The target is a bacterial integron cassette protein.

Target sequence: MKSLKNGKNISRPEITNISEHGFWILLDKKEYFLPFAKYPWFKDAKISSLIKVKLLHGHHLHWPELDVDLTIEILDNPEKYPLNYS

Starting binder sequence: MEKELLSKEKVIEISLAHLKEQYKELEEEGKLTVKQVHSPDFYRKVMDKIIKLKAENDLTVKDMLEFVKLLLKEMRKAVRKARKLEAAQ

The predicted pose of the binder on its target:
Amino acid sequence: MKSLKNGKNISRPEITNISEHGFWILLDKKEYFLPFAKYPWFKDAKISSLIKVKLLHGHHLHWPELDVDLTIEILDNPEKYPLNYS
Amino acid sequence: MEKELLSKEKVIEISLAHLKEQYKELEEEGKLTVKQVHSPDFYRKVMDKIIKLKAENDLTVKDMLEFVKLLLKEMRKAVRKARKLEAAQ
């Protein structure tokens, strides 16, 4: 169950900034930076699709309209996962 | 009932007006400082409306990146004004 997005006590991911180099997601008072250099497909996305990100199981980011999945661990430890997230 | 999307140019105009109004509110409250202009909380407040407006009008991330150049120009103006006000103290 993804109680996070239904307004429970689990924070929901929010897009807080879009810059030339990437965008930021706020989750649980921590901001994660997603660089366009690593994830170039986000640059062609509609902003409406980008902001509809969901947090699943407390650690999995899912964009249903883009069919993109990223784990928070990968965002925290990019050198630990040198293969792309594709 | 007609639900028309605003043009890219109109969305940019509204976004810039919102940004300028936010800096003016800081000045009127005596809070226009270099620190406040760069604060993440202030930036997030401003960006929430701008991102929503662009999402509502079918703009893309690339369209937002074009706007960021204008946003940076306005931020530089606000910083210059903040420096003047702080120096006058």
């Amino acid at each position: 169950m993804k109680s996070l997005k239904n307004g429970k006590n689990i924070s929901r991911p929010e897009i807080t900034n879009i810059s030339e180099h990437g965008f930021w997601i706020l989750l649980d008072k921590k901001e994660y930076f997603l660089p366009f250099a690593k994830y170039p497909w986000f640059k062609d996305a509609k902003i409406s699709s980008l902001i509809k990100v969901k947090l699943l199981h407390g650690h999995h980011l899912h964009w249903p309209e883009l069919d993109v999945d990223l784990t928070i661990e990968i965002l925290d430890n990019p050198e630990k996962y040198p293969l792309n997230y594709s | 009932m007609e639900k028309e999307l605003l043009s890219k140019e109109k969305v940019i105009e509204i976004s810039l007006a919102h940004l300028k109004e936010q800096y003016k509110e800081l000045e009127e409250e005596g809070k226009l400082t270099v620190k406040q202009v760069h604060s993440p909380d202030f930036y997030r407040k401003v960006m929430d409306k701008i991102i929503k407006l662009k999402a509502e009008n079918d703009l893309t991330v690339k369209d937002m990146l074009e706007f960021v150049k204008l946003l940076l120009k306005e931020m530089r103006k606000a910083v210059r004004k903040a420096r003047k006000l702080e120096a006058a103290q």

All structures and changes in binding here come from computation, not experiment.

## Y43I

Q: Binder Y43, on helix 3, rests against target N17. How does the smaller, branched side chain of Y43I fare?

A: It ranks lower than the starting design, which remains the running best. Isoleucine only grazes target N17, probably because it lacks the ring's reach.

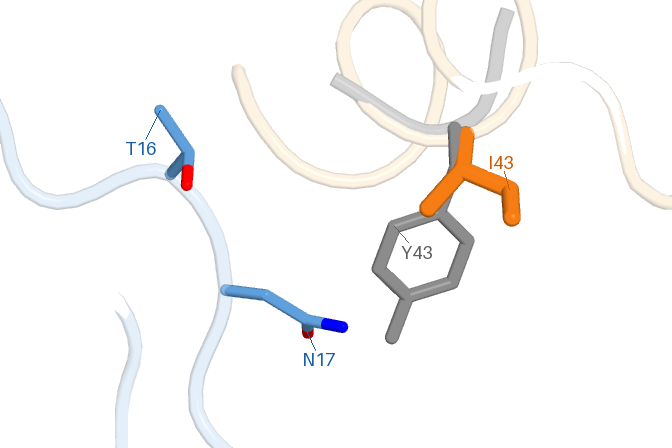
Y43I beside target T16 and N17, with the old side chain gray, the new one orange and target residues blue. Here and below, any dashes link polar atoms that lie close in one sampled model; some don't hold up in repeat predictions, and the text doesn't count them.

## I51V

Q: Binder I51, also on helix 3, makes a hydrophobic contact with target I18. What happens when I51V trims away one carbon?

A: Predicted affinity is lower. Valine loses target I18 and merely brushes target I47, suggesting that isoleucine's extra length helps fill this space.

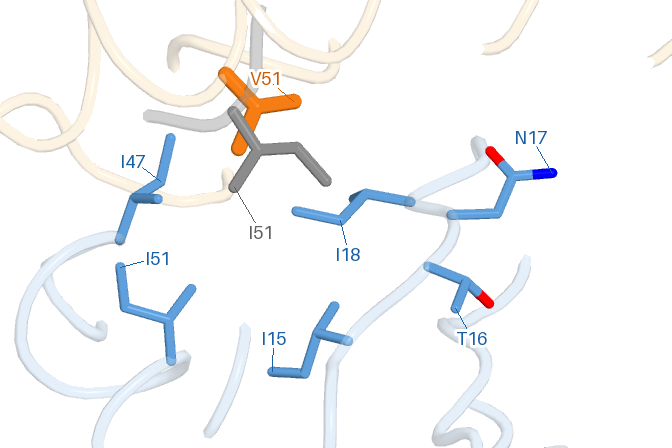
Binder I51V among target I15, I18, I47 and I51.

## I51S

Q: What if I51S replaces the same binder isoleucine, next to target I18, with a small polar residue?

A: The mutant scores far below the running best, and no reliable bound arrangement emerges. Serine likely leaves a gap and puts a hydroxyl among hydrophobic groups.

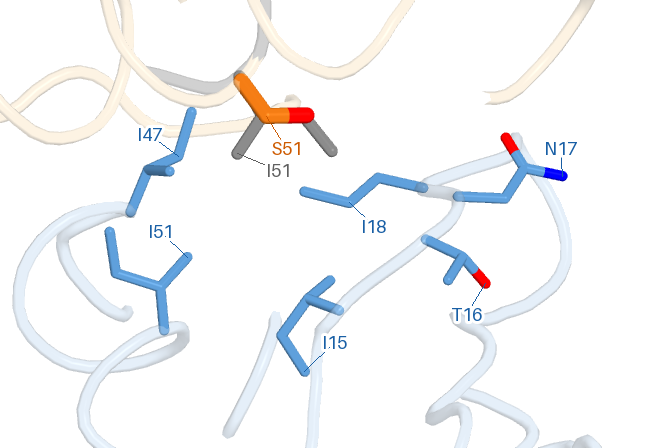
Binder I51S laid onto the earlier design's pose, near target I15, I18, I47 and I51.

## A17K

Q: Binder A17, on helix 1, has no consistent contact with the target. Does adding a positive charge through A17K matter?

A: The ranking is essentially unchanged, and alanine stays. Lysine finds no lasting partner either, which may explain the tolerance. Elsewhere, binder D48 comes near the similarly charged target E14 at no evident cost.

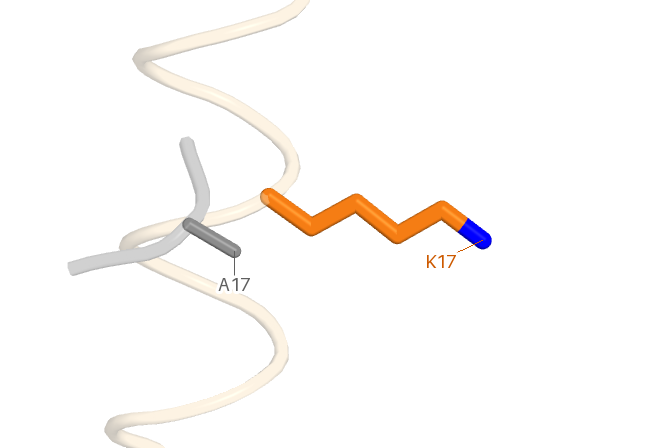
Binder A17K, with no target residue close enough to draw.

## T60S

Q: Binder T60, in the loop between helices 3 and 4, leans on target A45. What follows when T60S removes its methyl group?

A: The mutant scores about level with the running best and is not kept. Serine lightly touches target A45, K46 and I47, so the methyl's firmer contact appears to contribute little.

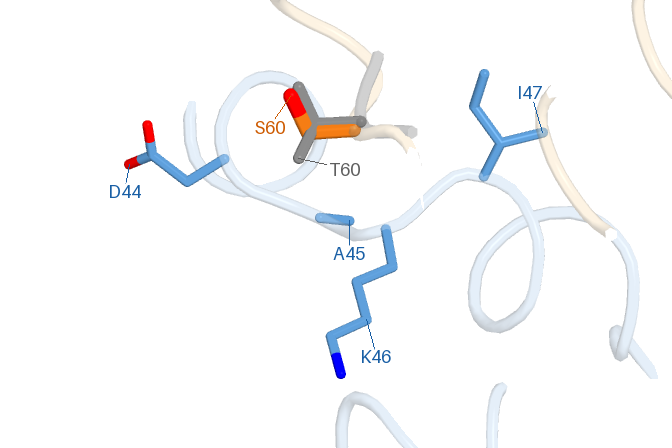
Binder T60S beside target D44, A45, K46 and I47.

## L65K

Q: Binder L65, on helix 4, lies against target S19 and F36. How does L65K, with its charged tip, compare?

A: It ranks far lower. The binder cannot be placed on the target with confidence. A plausible reason is that lysine pays heavily for shedding water beside the aromatic target F36.

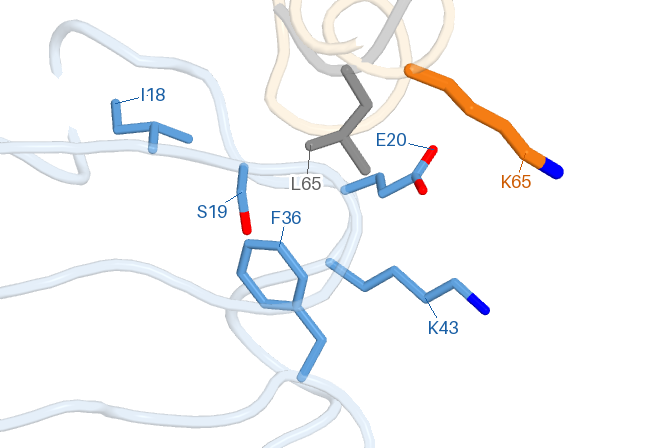
Binder L65K near target I18, S19, E20, F36 and K43.

## A55Y

Q: Binder A55, on helix 3, sits against target I47 and S48. What does the large ring of A55Y do here?

A: Predicted affinity is far lower, and the binding geometry is uncertain. The helix probably approaches the target too closely to admit tyrosine.

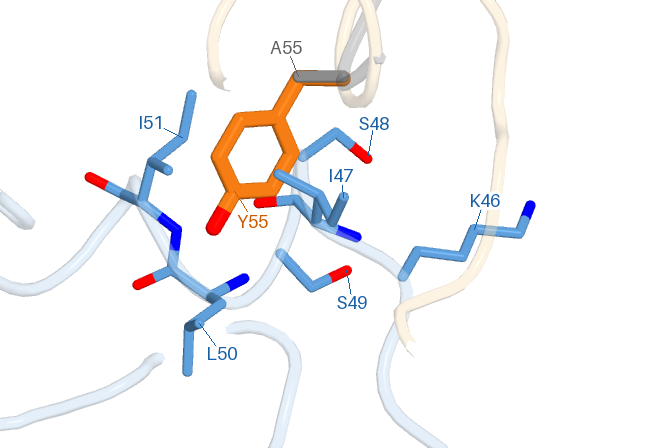
Binder A55Y laid onto the earlier design's pose, near target I47, S48 and I51.

## V61M

Q: Binder V61, on helix 4, touches target F36, F42 and K43, while its backbone hydrogen-bonds to that of target A45. How does the longer, flexible side chain of V61M fare?

A: This mutant ranks higher and becomes the running best. Methionine keeps those contacts and also reaches target I18 and I47, apparently filling a hydrophobic hollow more completely. Binder A55 gains contact with target I51, although binder K54 loses its packing against target I47 and binder K62 its backbone hydrogen bond to target K43.

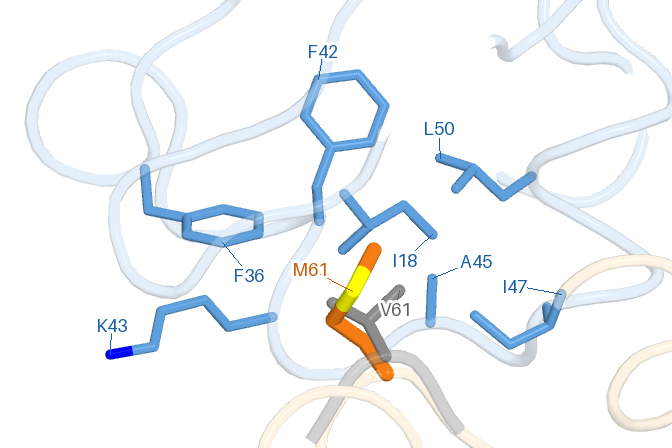
Binder V61M among target I18, F36, F42, K43, A45 and I47.

## R44L

Q: With V61M carried forward, consider binder R44 on helix 3, which lies against target T16. What if R44L makes it shorter and nonpolar?

A: The mutant scores far below the running best, with no trustworthy model of the complex. The contact with target T16 alone hardly explains so large a drop. Arginine's length and charge may both matter, since the acidic target E14 and E31 are nearby.

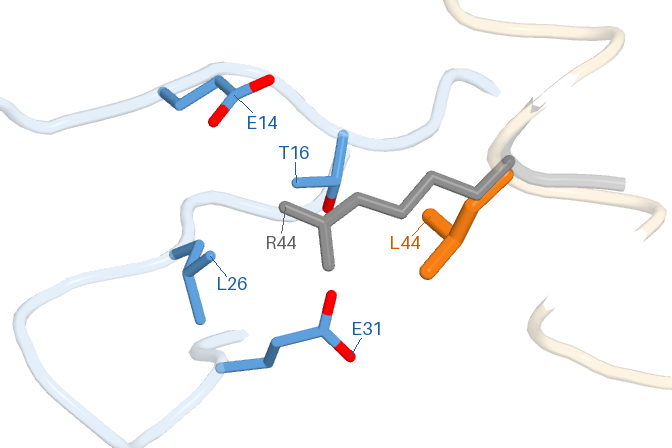
Binder R44L laid onto the earlier design's pose, near target E14, T16, L26 and E31.

## L59F

Q: Binder L59, in the loop, shares a backbone hydrogen bond with target I47. Does the aromatic substitution L59F change the ranking?

A: Hardly at all, so leucine stays. The hydrogen bond persists, as one might expect of a contact that needs no particular side chain. Elsewhere, binder I51 picks up target I15, while binder D58 stops packing against target K46.

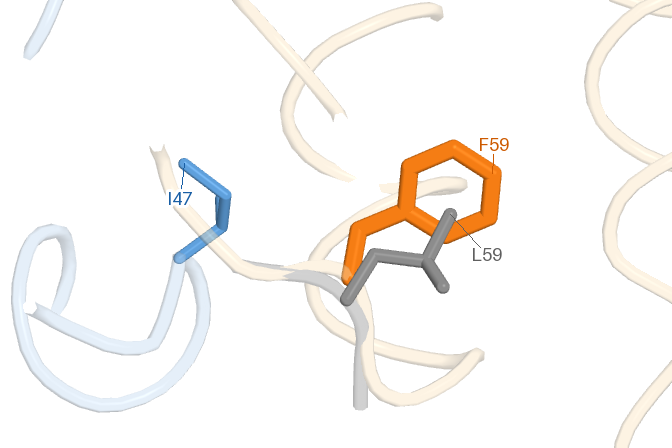
Binder L59F beside target I47.

## K62R

Q: In the running best, binder K62 on helix 4 only skims target K43. What comes of K62R, which keeps the positive charge?

A: Predicted affinity is about the same, and the substitution is not kept. Arginine forms a salt bridge with target D44, plus packing and a backbone hydrogen bond with target K43. These gains may be offset by its closeness to that lysine's positive charge, and by binder A55 losing target I51.

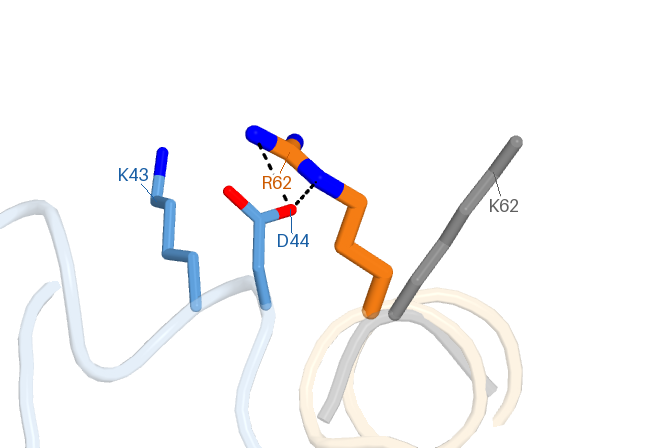
Binder K62R beside target K43 and D44.

## M47V

Q: Binder M47, on helix 3, makes glancing contact with target T16, N17 and I18. Where does the more compact M47V rank?

A: It ranks lower. Valine has no persistent target contact and is generally less suited to a helix, either of which could explain the drop. Binder A55 also loses target I51, and gains elsewhere, including a hydrogen bond from binder Y43 to target N17, evidently do not compensate.

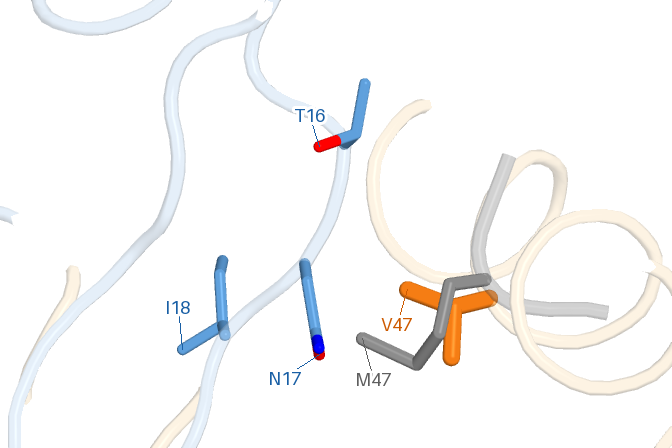
Binder M47V beside target T16, N17 and I18.

## I51Y

Q: Binder I51 still rests on target I18. What happens when I51Y enlarges it?

A: Predicted affinity is far lower, and the binder's placement becomes unreliable. Tyrosine probably crowds the site. Together with the valine and serine mutants, this suggests a hydrophobic space about the size of isoleucine.

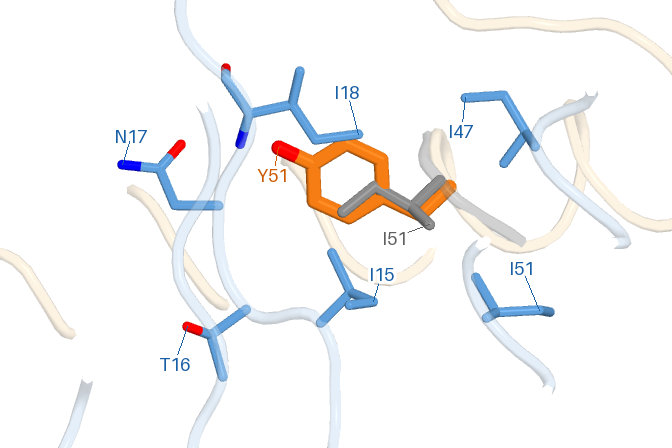
Binder I51Y laid onto the earlier design's pose, near target I15, I18, I47 and I51.

## M64T

Q: Binder M64, on helix 4, contacts both target I18 and I47. How does M64T, shorter and more polar, compare?

A: It scores far below the running best and yields no dependable bound structure. Threonine likely cannot span the two isoleucines, and its hydroxyl is a poor match for them.

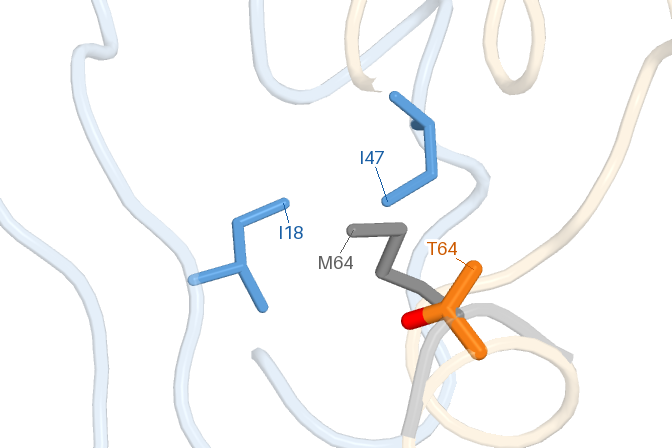
Binder M64T beside target I18 and I47.

## A55Y with M61 in place

Q: Binder A55 now touches target I51 as well as I47 and S48. Does A55Y behave differently in a binder carrying V61M?

A: No, it again ranks far lower, without a convincing fit to the target. The same result in both backgrounds supports the idea that there is little room here.

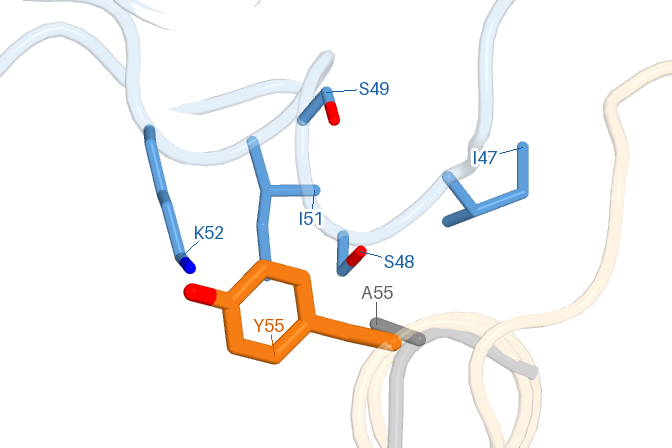
Binder A55Y laid onto the earlier design's pose, near target I47, S48, S49, I51 and K52.

## L71K

Q: Binder L71, on helix 4, makes no sustained contact with the target. What does L71K, a change from nonpolar to charged, bring?

A: The mutant scores above the running best and replaces it. Lysine hydrogen-bonds to target N17 and the backbone of target I18. Its tip thus finds polar partners, which likely explains why lysine suits this site and not binder position 65, beside a phenylalanine.

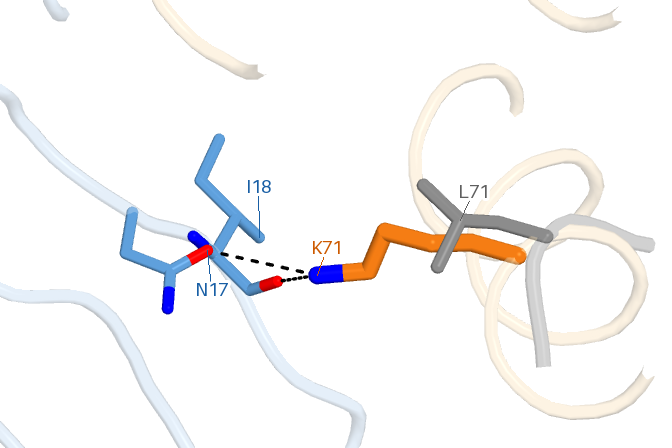
Binder L71K beside target N17 and I18.

## L72N

Q: The running best now carries V61M+L71K. Binder L72, next along helix 4, has no regular partner on the target. How does the polar substitution L72N fare?

A: Predicted affinity is higher, making this the running best. Asparagine just brushes target E20, and binder D58 loses its packing against target K46, so the contacts do not clearly explain the gain. A polar side chain may simply be more at home near that glutamate.

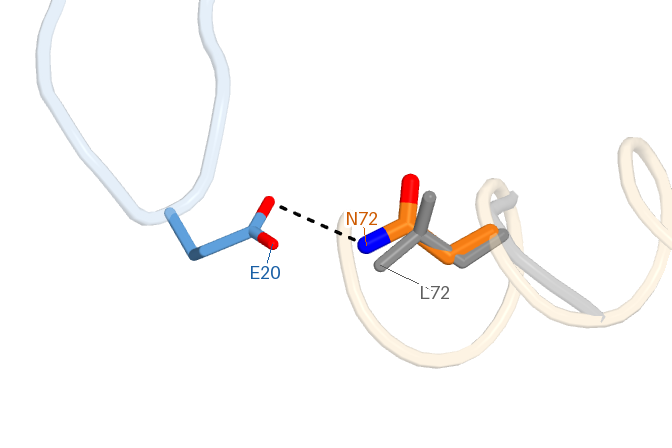
Binder L72N beside target E20.

## What the predictions favor

The best design overall is V61M+L71K+L72N. It ranks far higher than the start, and its interface is predicted with confidence.

Final binder sequence: MEKELLSKEKVIEISLAHLKEQYKELEEEGKLTVKQVHSPDFYRKVMDKIIKLKAENDLTMKDMLEFVKLKNKEMRKAVRKARKLEAAQ

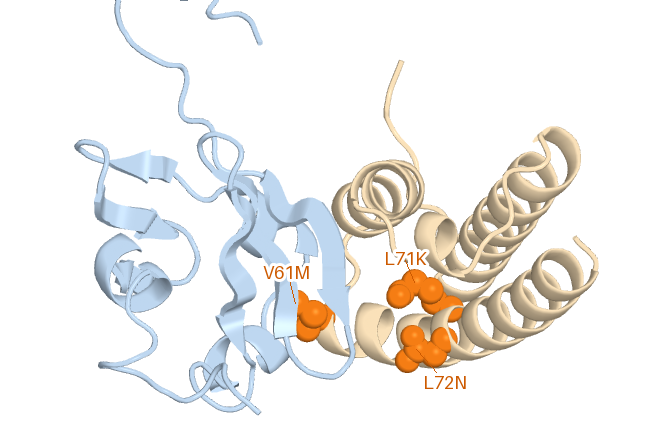
The whole final complex, with the target pale blue, the binder pale orange and the side chains of V61M+L71K+L72N as orange spheres.

The predictions favor closely fitted hydrophobic side chains over target I18, F36, F42 and I47. On the binder, that means isoleucine at 51, methionine at 61 and 64, and leucine at 65, with a small alanine at 55 where space appears tight. Backbone hydrogen bonds from binder L59 and M61 to target I47 and A45, respectively, accompany this packing.

Around that center, they favor reach and suitable polarity. In the final model, binder Y43 and M47 rest against target N17, while target E31 takes a hydrogen bond from binder Y43 and a salt bridge from binder R44. Binder D58 and K62 form salt bridges with target K46 and D44, respectively. Lysine at binder position 71 and asparagine at 72 both score above leucine, although neither is among the final model's firm contacts.

The predictions disfavor tyrosine at binder positions 51 and 55, serine at 51, threonine at 64 and lysine at 65, as well as the smaller nonpolar side chains tried at 43, 44, 47 and 51. They are largely indifferent to the substitutions tried at 17, 59, 60 and 62, and K62R shows that extra contacts need not raise predicted affinity.